Mutating a minibinder against a Pseudoalteromonas FKBP-type isomerase

The target was an FKBP-type peptidyl-prolyl cis-trans isomerase from Pseudoalteromonas.

Target sequence: MVINQRIMLADGSVIADSYKAGMPEVFALAEAIEGLREGILLMTVGSRYEFVIPPELAWGRKGNGGKIGANAVLHFDVRLIRLA

Starting binder: GSSEEEELEEELEVVIEEPEELERKVREALSRFSLEEVRRAVFVERPGDDNVPYVRIGGIILPAFRVDSEEKRERMVRIVMRALEEYVRRKRQ

Co-folded model of the target and the binder:
Amino acid sequence: MVINQRIMLADGSVIADSYKAGMPEVFALAEAIEGLREGILLMTVGSRYEFVIPPELAWGRKGNGGKIGANAVLHFDVRLIRLA
Amino acid sequence: GSSEEEELEEELEVVIEEPEELERKVREALSRFSLEEVRRAVFVERPGDDNVPYVRIGGIILPAFRVDSEEKRERMVRIVMRALEEYVRRKRQ
């Protein structure tokens, strides 16, 4: 699928923003965190949703070893541009 | 589609939550779920709504306060995120 997304932490830190970069991402649904997969299934092509995802449906207690720390609640702003 | 004038007044009626009230309502809705159940994502949905988004927590739908700017939308998002963080923290104890 092809999406625009912006990912934000609870403190307001933006860790990714394809809207601002002007470069939509090709994104495999199987590689998405569980919370994002469930959210995208609600979307139609061209729609824009925001998801607030608990750590249990994201990177949990360990984080991703990078910008996403332990027990992080994530905000995703997603526009679904095209399916597969 | 609705009458802009009538819908504005009706939207104020639908927007029954102040920001702090929304946070309390989200906390209350979350408390009805176990940590395993809340693993179903908390959604802030904007499909078709111009000014009044709603927050979905499992089967519970809460109309949020009026959002007519990116600033207000981010404020709503932060409220929901904060409530969820506190919920997760309490359930981990």
């Amino acid at each position: 699928m092809v999406i625009n997304q912006r990912i934000m932490l609870a403190d307001g830190s933006v860790i990714a923003d394809s809207y601002k970069a002007g470069m939509p991402e090709v994104f495999a649904l199987a590689e998405a965190i569980e919370g994002l997969r469930e959210g995208i299934l609600l979307m139609t092509v061209g729609s824009r949703y925001e998801f607030v995802i608990p750590p249990e449906l994201a990177w949990g207690r360990k984080g991703n070893g990078g910008k996403i720390g332990a027990n992080a609640v994530l905000h995703f702003d997603v526009r679904l541009i095209r399916l597969a | 589609g609705s009458s802009e004038e009538e819908e504005l007044e009706e939207e104020l009626e639908v927007v029954i939550e102040e920001p702090e009230e929304l946070e309390r309502k989200v906390r209350e809705a979350l408390s009805r779920f176990s940590l395993e159940e809340v693993r179903r994502a908390v959604f802030v949905e904007r499909p078709g709504d111009d000014n009044v988004p709603y927050v979905r927590i499992g089967g519970i739908i809460l109309p949020a306060f009026r959002v007519d700017s990116e600033e207000k939308r981010e404020r709503m998002v932060r409220i929901v995120m904060r409530a969820l963080e506190e919920y997760v923290r309490r359930k981990r104890q």

All structures and outcomes here were computed, and none was checked by experiment.

The first candidate carried the binder mutations L35I+R73Y+R92I, and its predicted affinity was lower than the starting design's. Loop residue L35 had rested against target E56, while in helix 3, R73 had formed a salt bridge with target E50 and R92 had touched target R61 and hydrogen-bonded to N71. The mutant could not be placed reliably, so lost polar pairing was only a possible cause. The starting design remained the current lead.

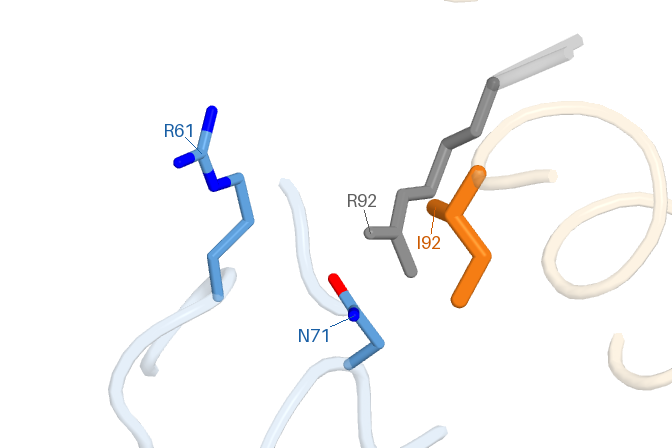
R92I beside target R61 and N71, with the old side chain in gray, the new one in orange and target residues in blue. Dashes in these pictures mark polar contacts in a single prediction; the description keeps to bonds found in a majority of the models.

With E45K+M81F, predicted affinity decreased. E45 in strand 1 had touched target Y49, and M81 in helix 3 had nestled among target M8, L9, A10, V52, V73, L74 and H75. No dependable complex emerged. A rigid ring may fit that patch less well than flexible methionine, though the charge reversal could also have mattered.

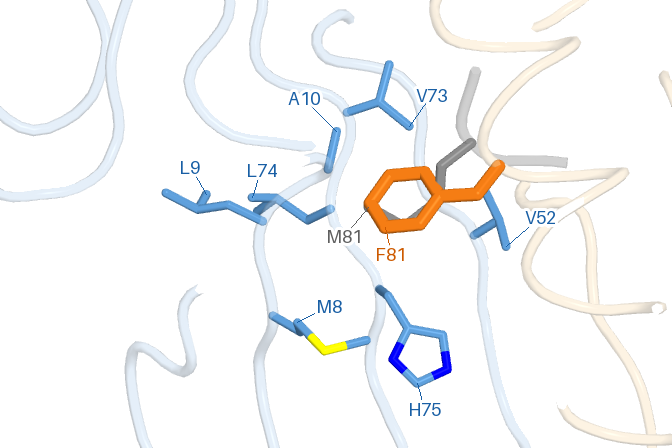
M81F among target M8, L9, A10, V52, V73, L74 and H75.

L84D+V88A was expected to reduce affinity greatly. On helix 3, L84 had covered target P54 and V73, and V88 had met target P55. The new binding mode was uncertain, but aspartate would be costly to bury on this nonpolar surface, and alanine would cover less of it.

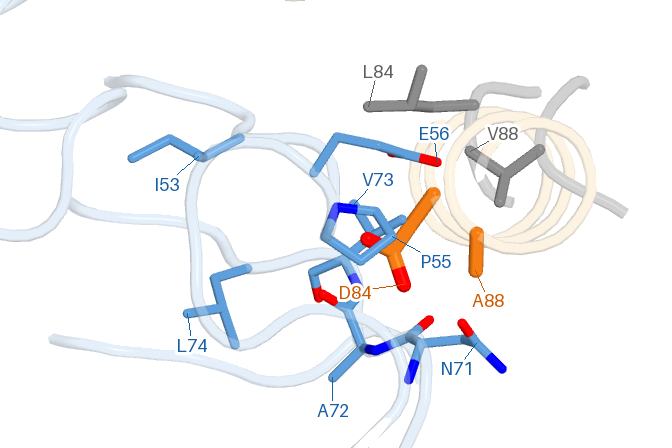
L84D+V88A laid onto the earlier pose, near target I53, P55 and V73.

For A41V+F43L, predicted affinity was higher. Loop residue A41 had only grazed the target, whereas V41 made a backbone hydrogen bond with target V52. In strand 1, F43 had leaned on target G39, L42 and F51; L43 instead lay against target E50 and V52 and paired with the E50 backbone. Binder R39 and R40 also gained salt bridges to target E38. Valine favors an extended backbone, so better strand pairing was a plausible reason, though neither mutation was tested alone. This became the current lead.

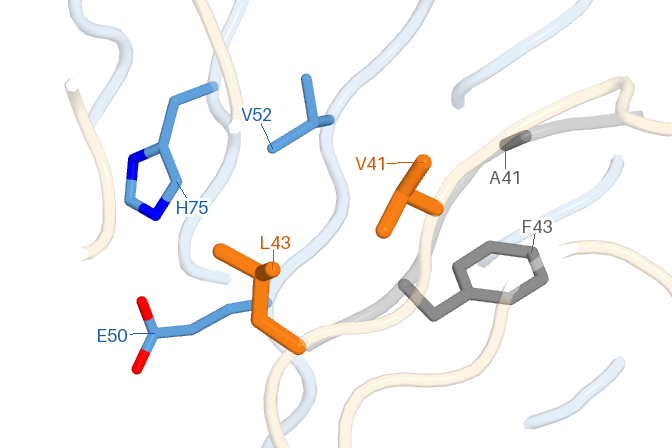
A41V+F43L near target E50, V52 and H75, with the old binder laid onto the new pose.

E11A+R39S lowered predicted affinity. Position 11 in helix 1 had no lasting target contact either way. Loop residue R39 had paired with target E34 and E38 and lain against L57, while serine only brushed L57. The backbone bonds of binder V41 and L43 also disappeared, suggesting that arginine helped anchor this segment.

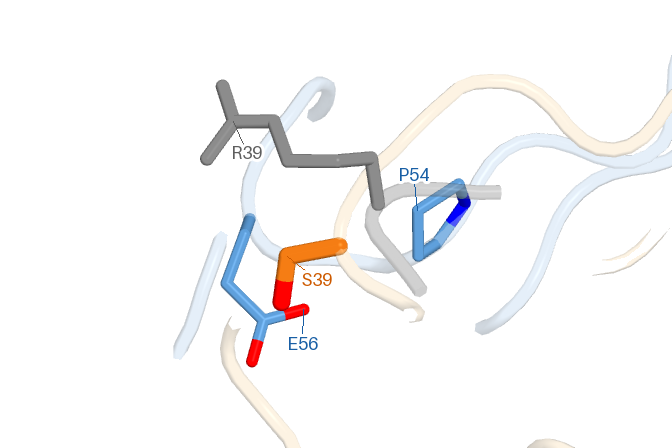
R39S near target P54 and E56, with the old binder laid onto the new pose.

Predicted affinity decreased sharply with V41R+P63A. R41 lost the backbone bond to target V52, the binder shifted, and its R40 parted from target E38. Position 63 in strand 3 stayed off the interface. A long, charged residue at 41 may have disturbed the loop, although P63A could have affected the fold.

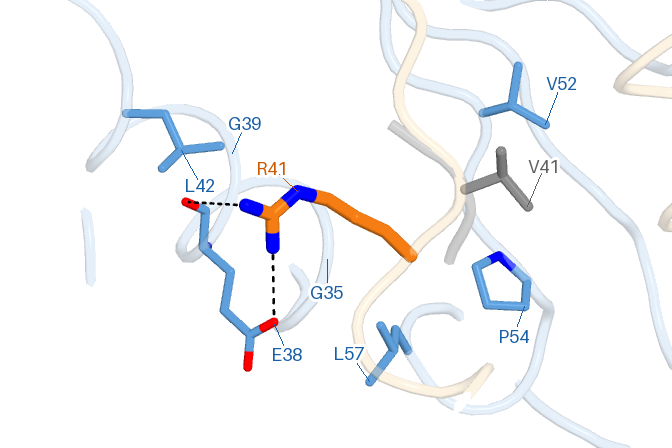
V41R near target G35, E38 and V52, with the old binder laid onto the new pose.

R40M+R73Q left predicted affinity about the same and was not kept. M40 traded the loop's salt bridge with target E38 for packing against target G35, E38, G39 and F51. Q73 replaced a salt bridge to target E50 with a hydrogen bond. The new contacts may have offset the old.

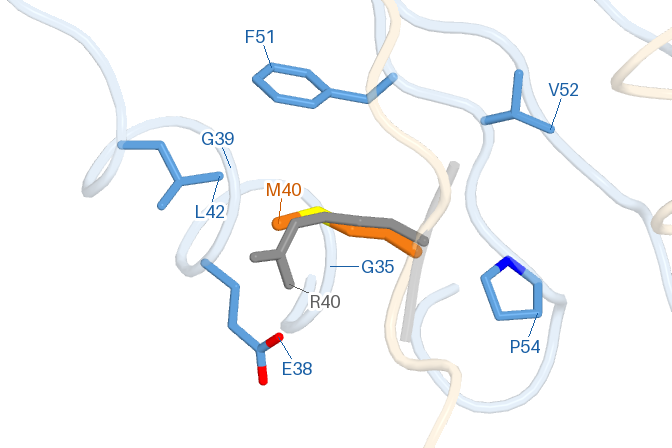
R40M beside target G35, E38, G39 and F51.

R39L+R78A+L84E gave much lower predicted affinity. It removed the charge that paired with target E34 and E38, shortened a helix 3 side chain that had touched target G12, and put a carboxylate where leucine had covered target V52, P54 and V73. Without a trustworthy model of the complex, these likely costs could not be separated.

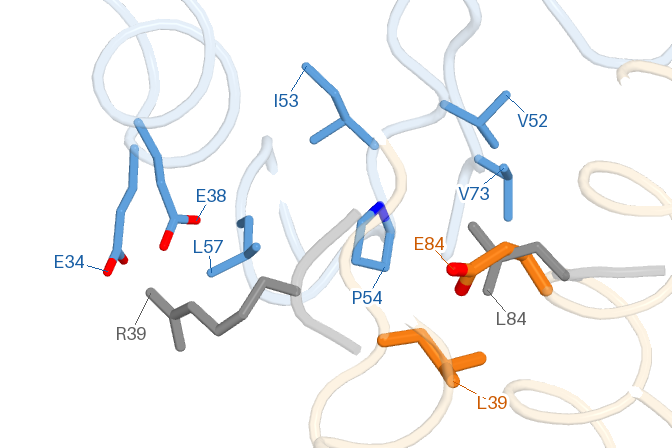
R39L and L84E with target E34, E38, V52, P54, L57 and V73.

After P47G+E74A, predicted affinity was essentially unchanged, and the current lead stayed. Loop residue P47 had merely skimmed target S47, and glycine made no stable contact. A74 in helix 3 gave up a salt bridge to target R6, while binder R46 gained one to target E50, perhaps in compensation.

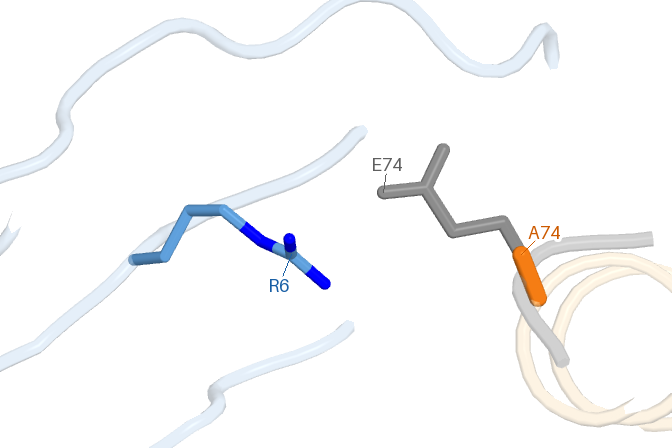
E74A beside target R6.

M81E+R92N was expected to reduce affinity substantially. E81 hydrogen-bonded to target H75 and still touched V52, but abandoned the rest of methionine's largely nonpolar patch. N92 hardly reached target N71, losing arginine's hydrogen bond there and its salt bridge to target E56. Both changes probably loosened helix 3's hold.

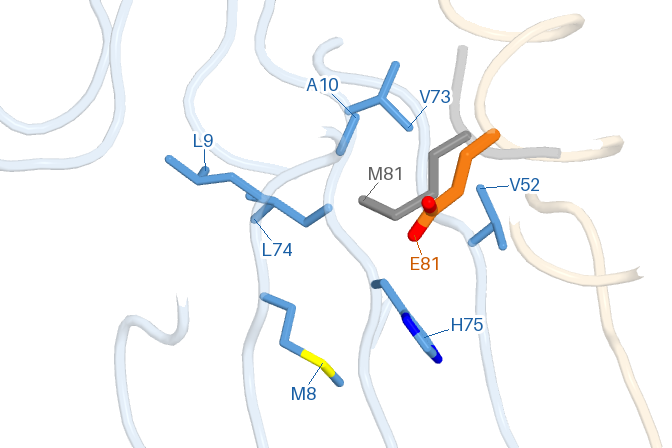
M81E among target M8, L9, A10, V52, V73, L74 and H75.

With L84D+V88S, predicted affinity was far lower. Polar side chains replaced the hydrophobic ones that had faced target V52, P54, V73 and P55, and the binder found no well-defined placement. As with L84D+V88A, this suggested that the surface needs nonpolar cover.

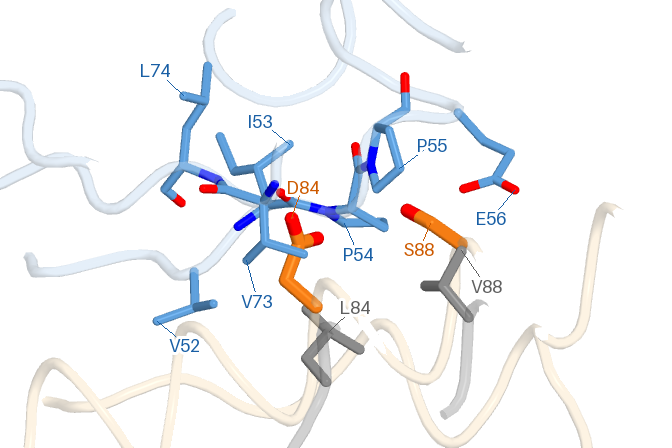
L84D+V88S laid onto the earlier pose, near target V52, P54, P55 and V73.

V41E+L43N brought a large decrease in predicted affinity. The original pair had bonded to the backbone of target V52 and E50, with leucine also lying against both. The mutant's pose was unresolved. Glutamate may have been repelled by target E38, and asparagine is a poor strand former with little hydrophobic surface.

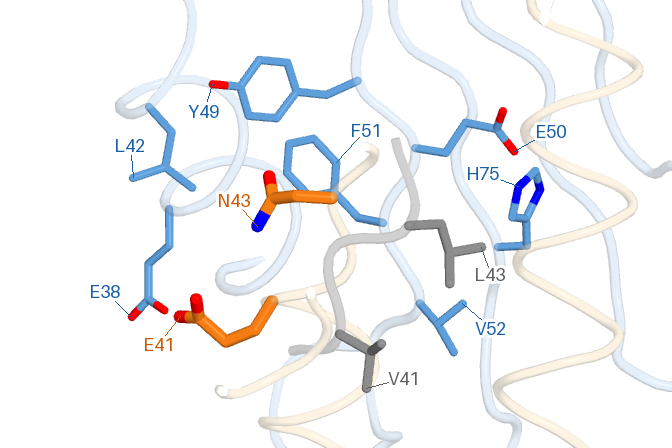
V41E+L43N laid onto the earlier pose, near target E38, E50, F51 and V52.

For R39E+R73N, predicted affinity was much lower. E39 lost the salt bridges to target E34 and E38, N73 kept only a hydrogen bond to target E50, and binder V41 lost its backbone bond. Repulsion between E39 and the acidic target surface was a reasonable suspect.

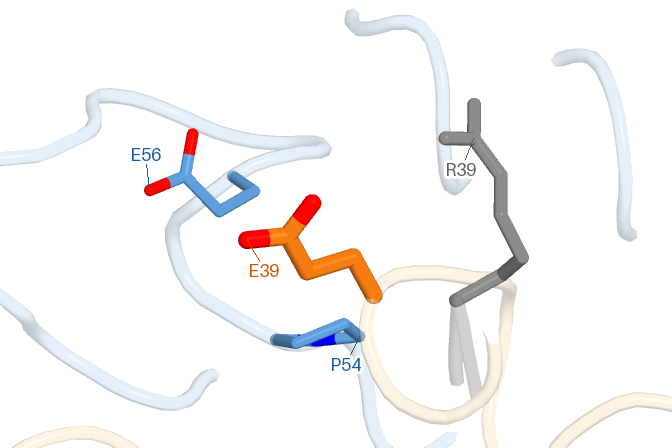
R39E near target P54 and E56, with the old binder laid onto the new pose.

V44P+L84I decreased predicted affinity. V44 in strand 1 had paired with the backbone of target E50, whereas proline, which lacks an amide hydrogen, made no persistent contact. I84 retained target V52 and V73 but lost P54. Either broken pairing or reduced packing could have contributed.

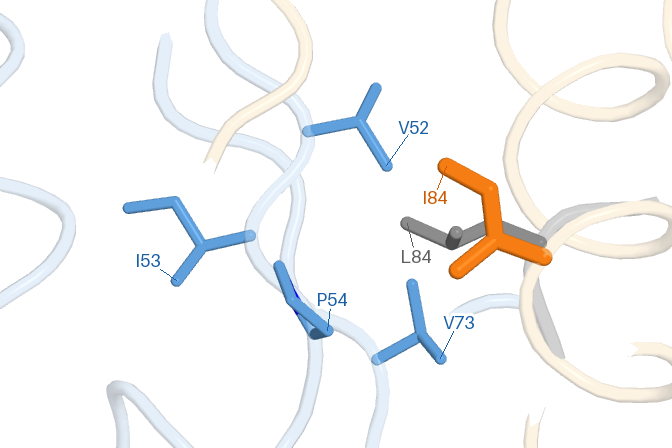
L84I beside target V52, I53, P54 and V73.

E45I+P47R+V77I was expected to enhance affinity greatly. Where E45 had touched target Y49, I45 paired with the backbone of target E50. Unlike the nearly detached proline, R47 bonded to the backbone of target R48 and formed salt bridges with target E50 and D77, despite R48's nearby positive charge. I77 in helix 3 kept valine's contact with target H75. The binder shifted, moving its V41 from target V52 to G35 and E38. Extended strand pairing and complementary charges probably helped, though no single mutation could be credited. All three joined the current lead.

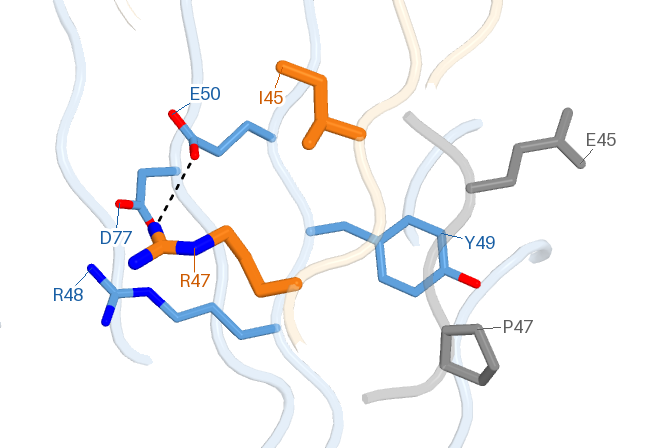
E45I and P47R with target R48, Y49, E50 and D77, with the old binder laid onto the new pose.

Against this new lead, V41R+V88L had lower predicted affinity. V41 had fitted against target G35, E38 and F51, but arginine only brushed the surface, and binder R39 and R40 lost their salt bridges to target E34 and E38. L88 kept target P55 but lost N71. Arginine again seemed to unsettle the loop.

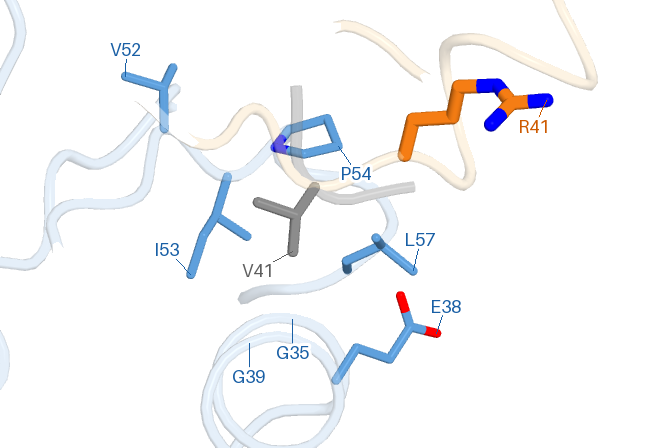
V41R near target G35, E38, V52, P54 and L57.

Predicted affinity decreased steeply with E7L+R39S+P63A. Positions 7, in helix 1, and 63 stayed away from the target. R39 had bridged target E34 and E56, bonded to the E56 backbone and rested on L57, while serine made only glancing contacts. That loss was the likeliest cause, although effects on the fold remained possible.

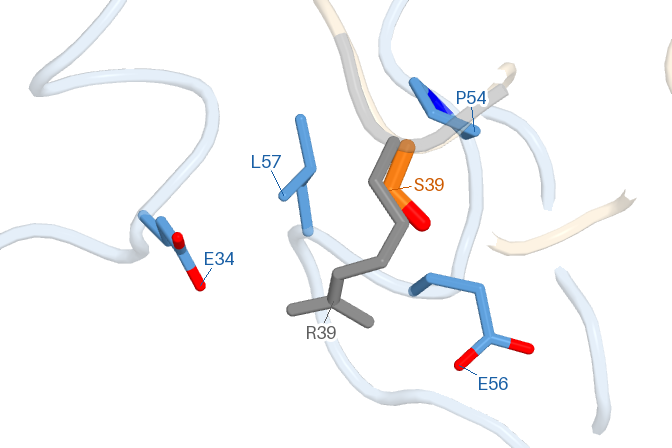
R39S beside target E34, P54, E56 and L57.

F33M+R39S also made predicted affinity far lower. Loop position 33 had no regular target contact before or after. S39 touched target E56 without arginine's salt bridges, and binder V41 lost its hydrogen bond to target E38. Every candidate containing R39S had fared worse, pointing to a need for arginine's reach and charge.

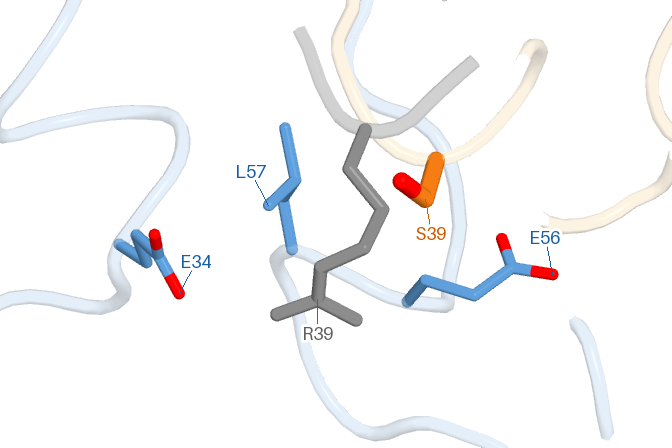
R39S beside target E34, E56 and L57.

The best design was the start plus A41V+F43L+E45I+P47R+V77I, with a confidently modelled interface and much higher predicted affinity than the starting binder.

Final binder: GSSEEEELEEELEVVIEEPEELERKVREALSRFSLEEVRRVVLVIRRGDDNVPYVRIGGIILPAFRVDSEEKRERMIRIVMRALEEYVRRKRQ

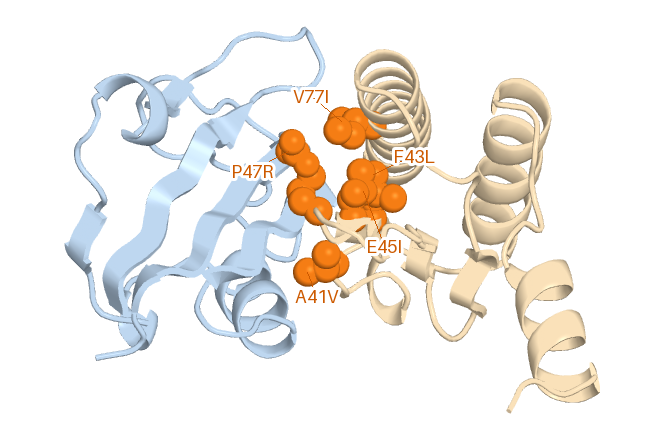
The whole final complex, with the target in pale blue, the binder in pale orange and side chains that differ from the start as orange spheres.

Overall, the predictions favored a binder whose residues 42 to 47 paired with the backbone of target R48, E50 and V52. That meant strand-friendly hydrophobic residues at 42 to 45, preceded by a compact valine at 41. They also favored arginine facing the target's acids: at binder 39 for E34 and E56, and at 47 for E50 and D77. Positions 40 and 73 were more forgiving, accepting methionine and glutamine together.

On helix 3, the models preferred M81, L84 and V88 over the nonpolar surface around target V52, P54, P55 and V73, with binder R92 reaching target E56 and N71. Though always tested alongside other mutations, the changes they disfavored were acids at 81 or 84, charged residues at 41, asparagine at 43, proline at 44, and the loss of arginine at 39 or 92.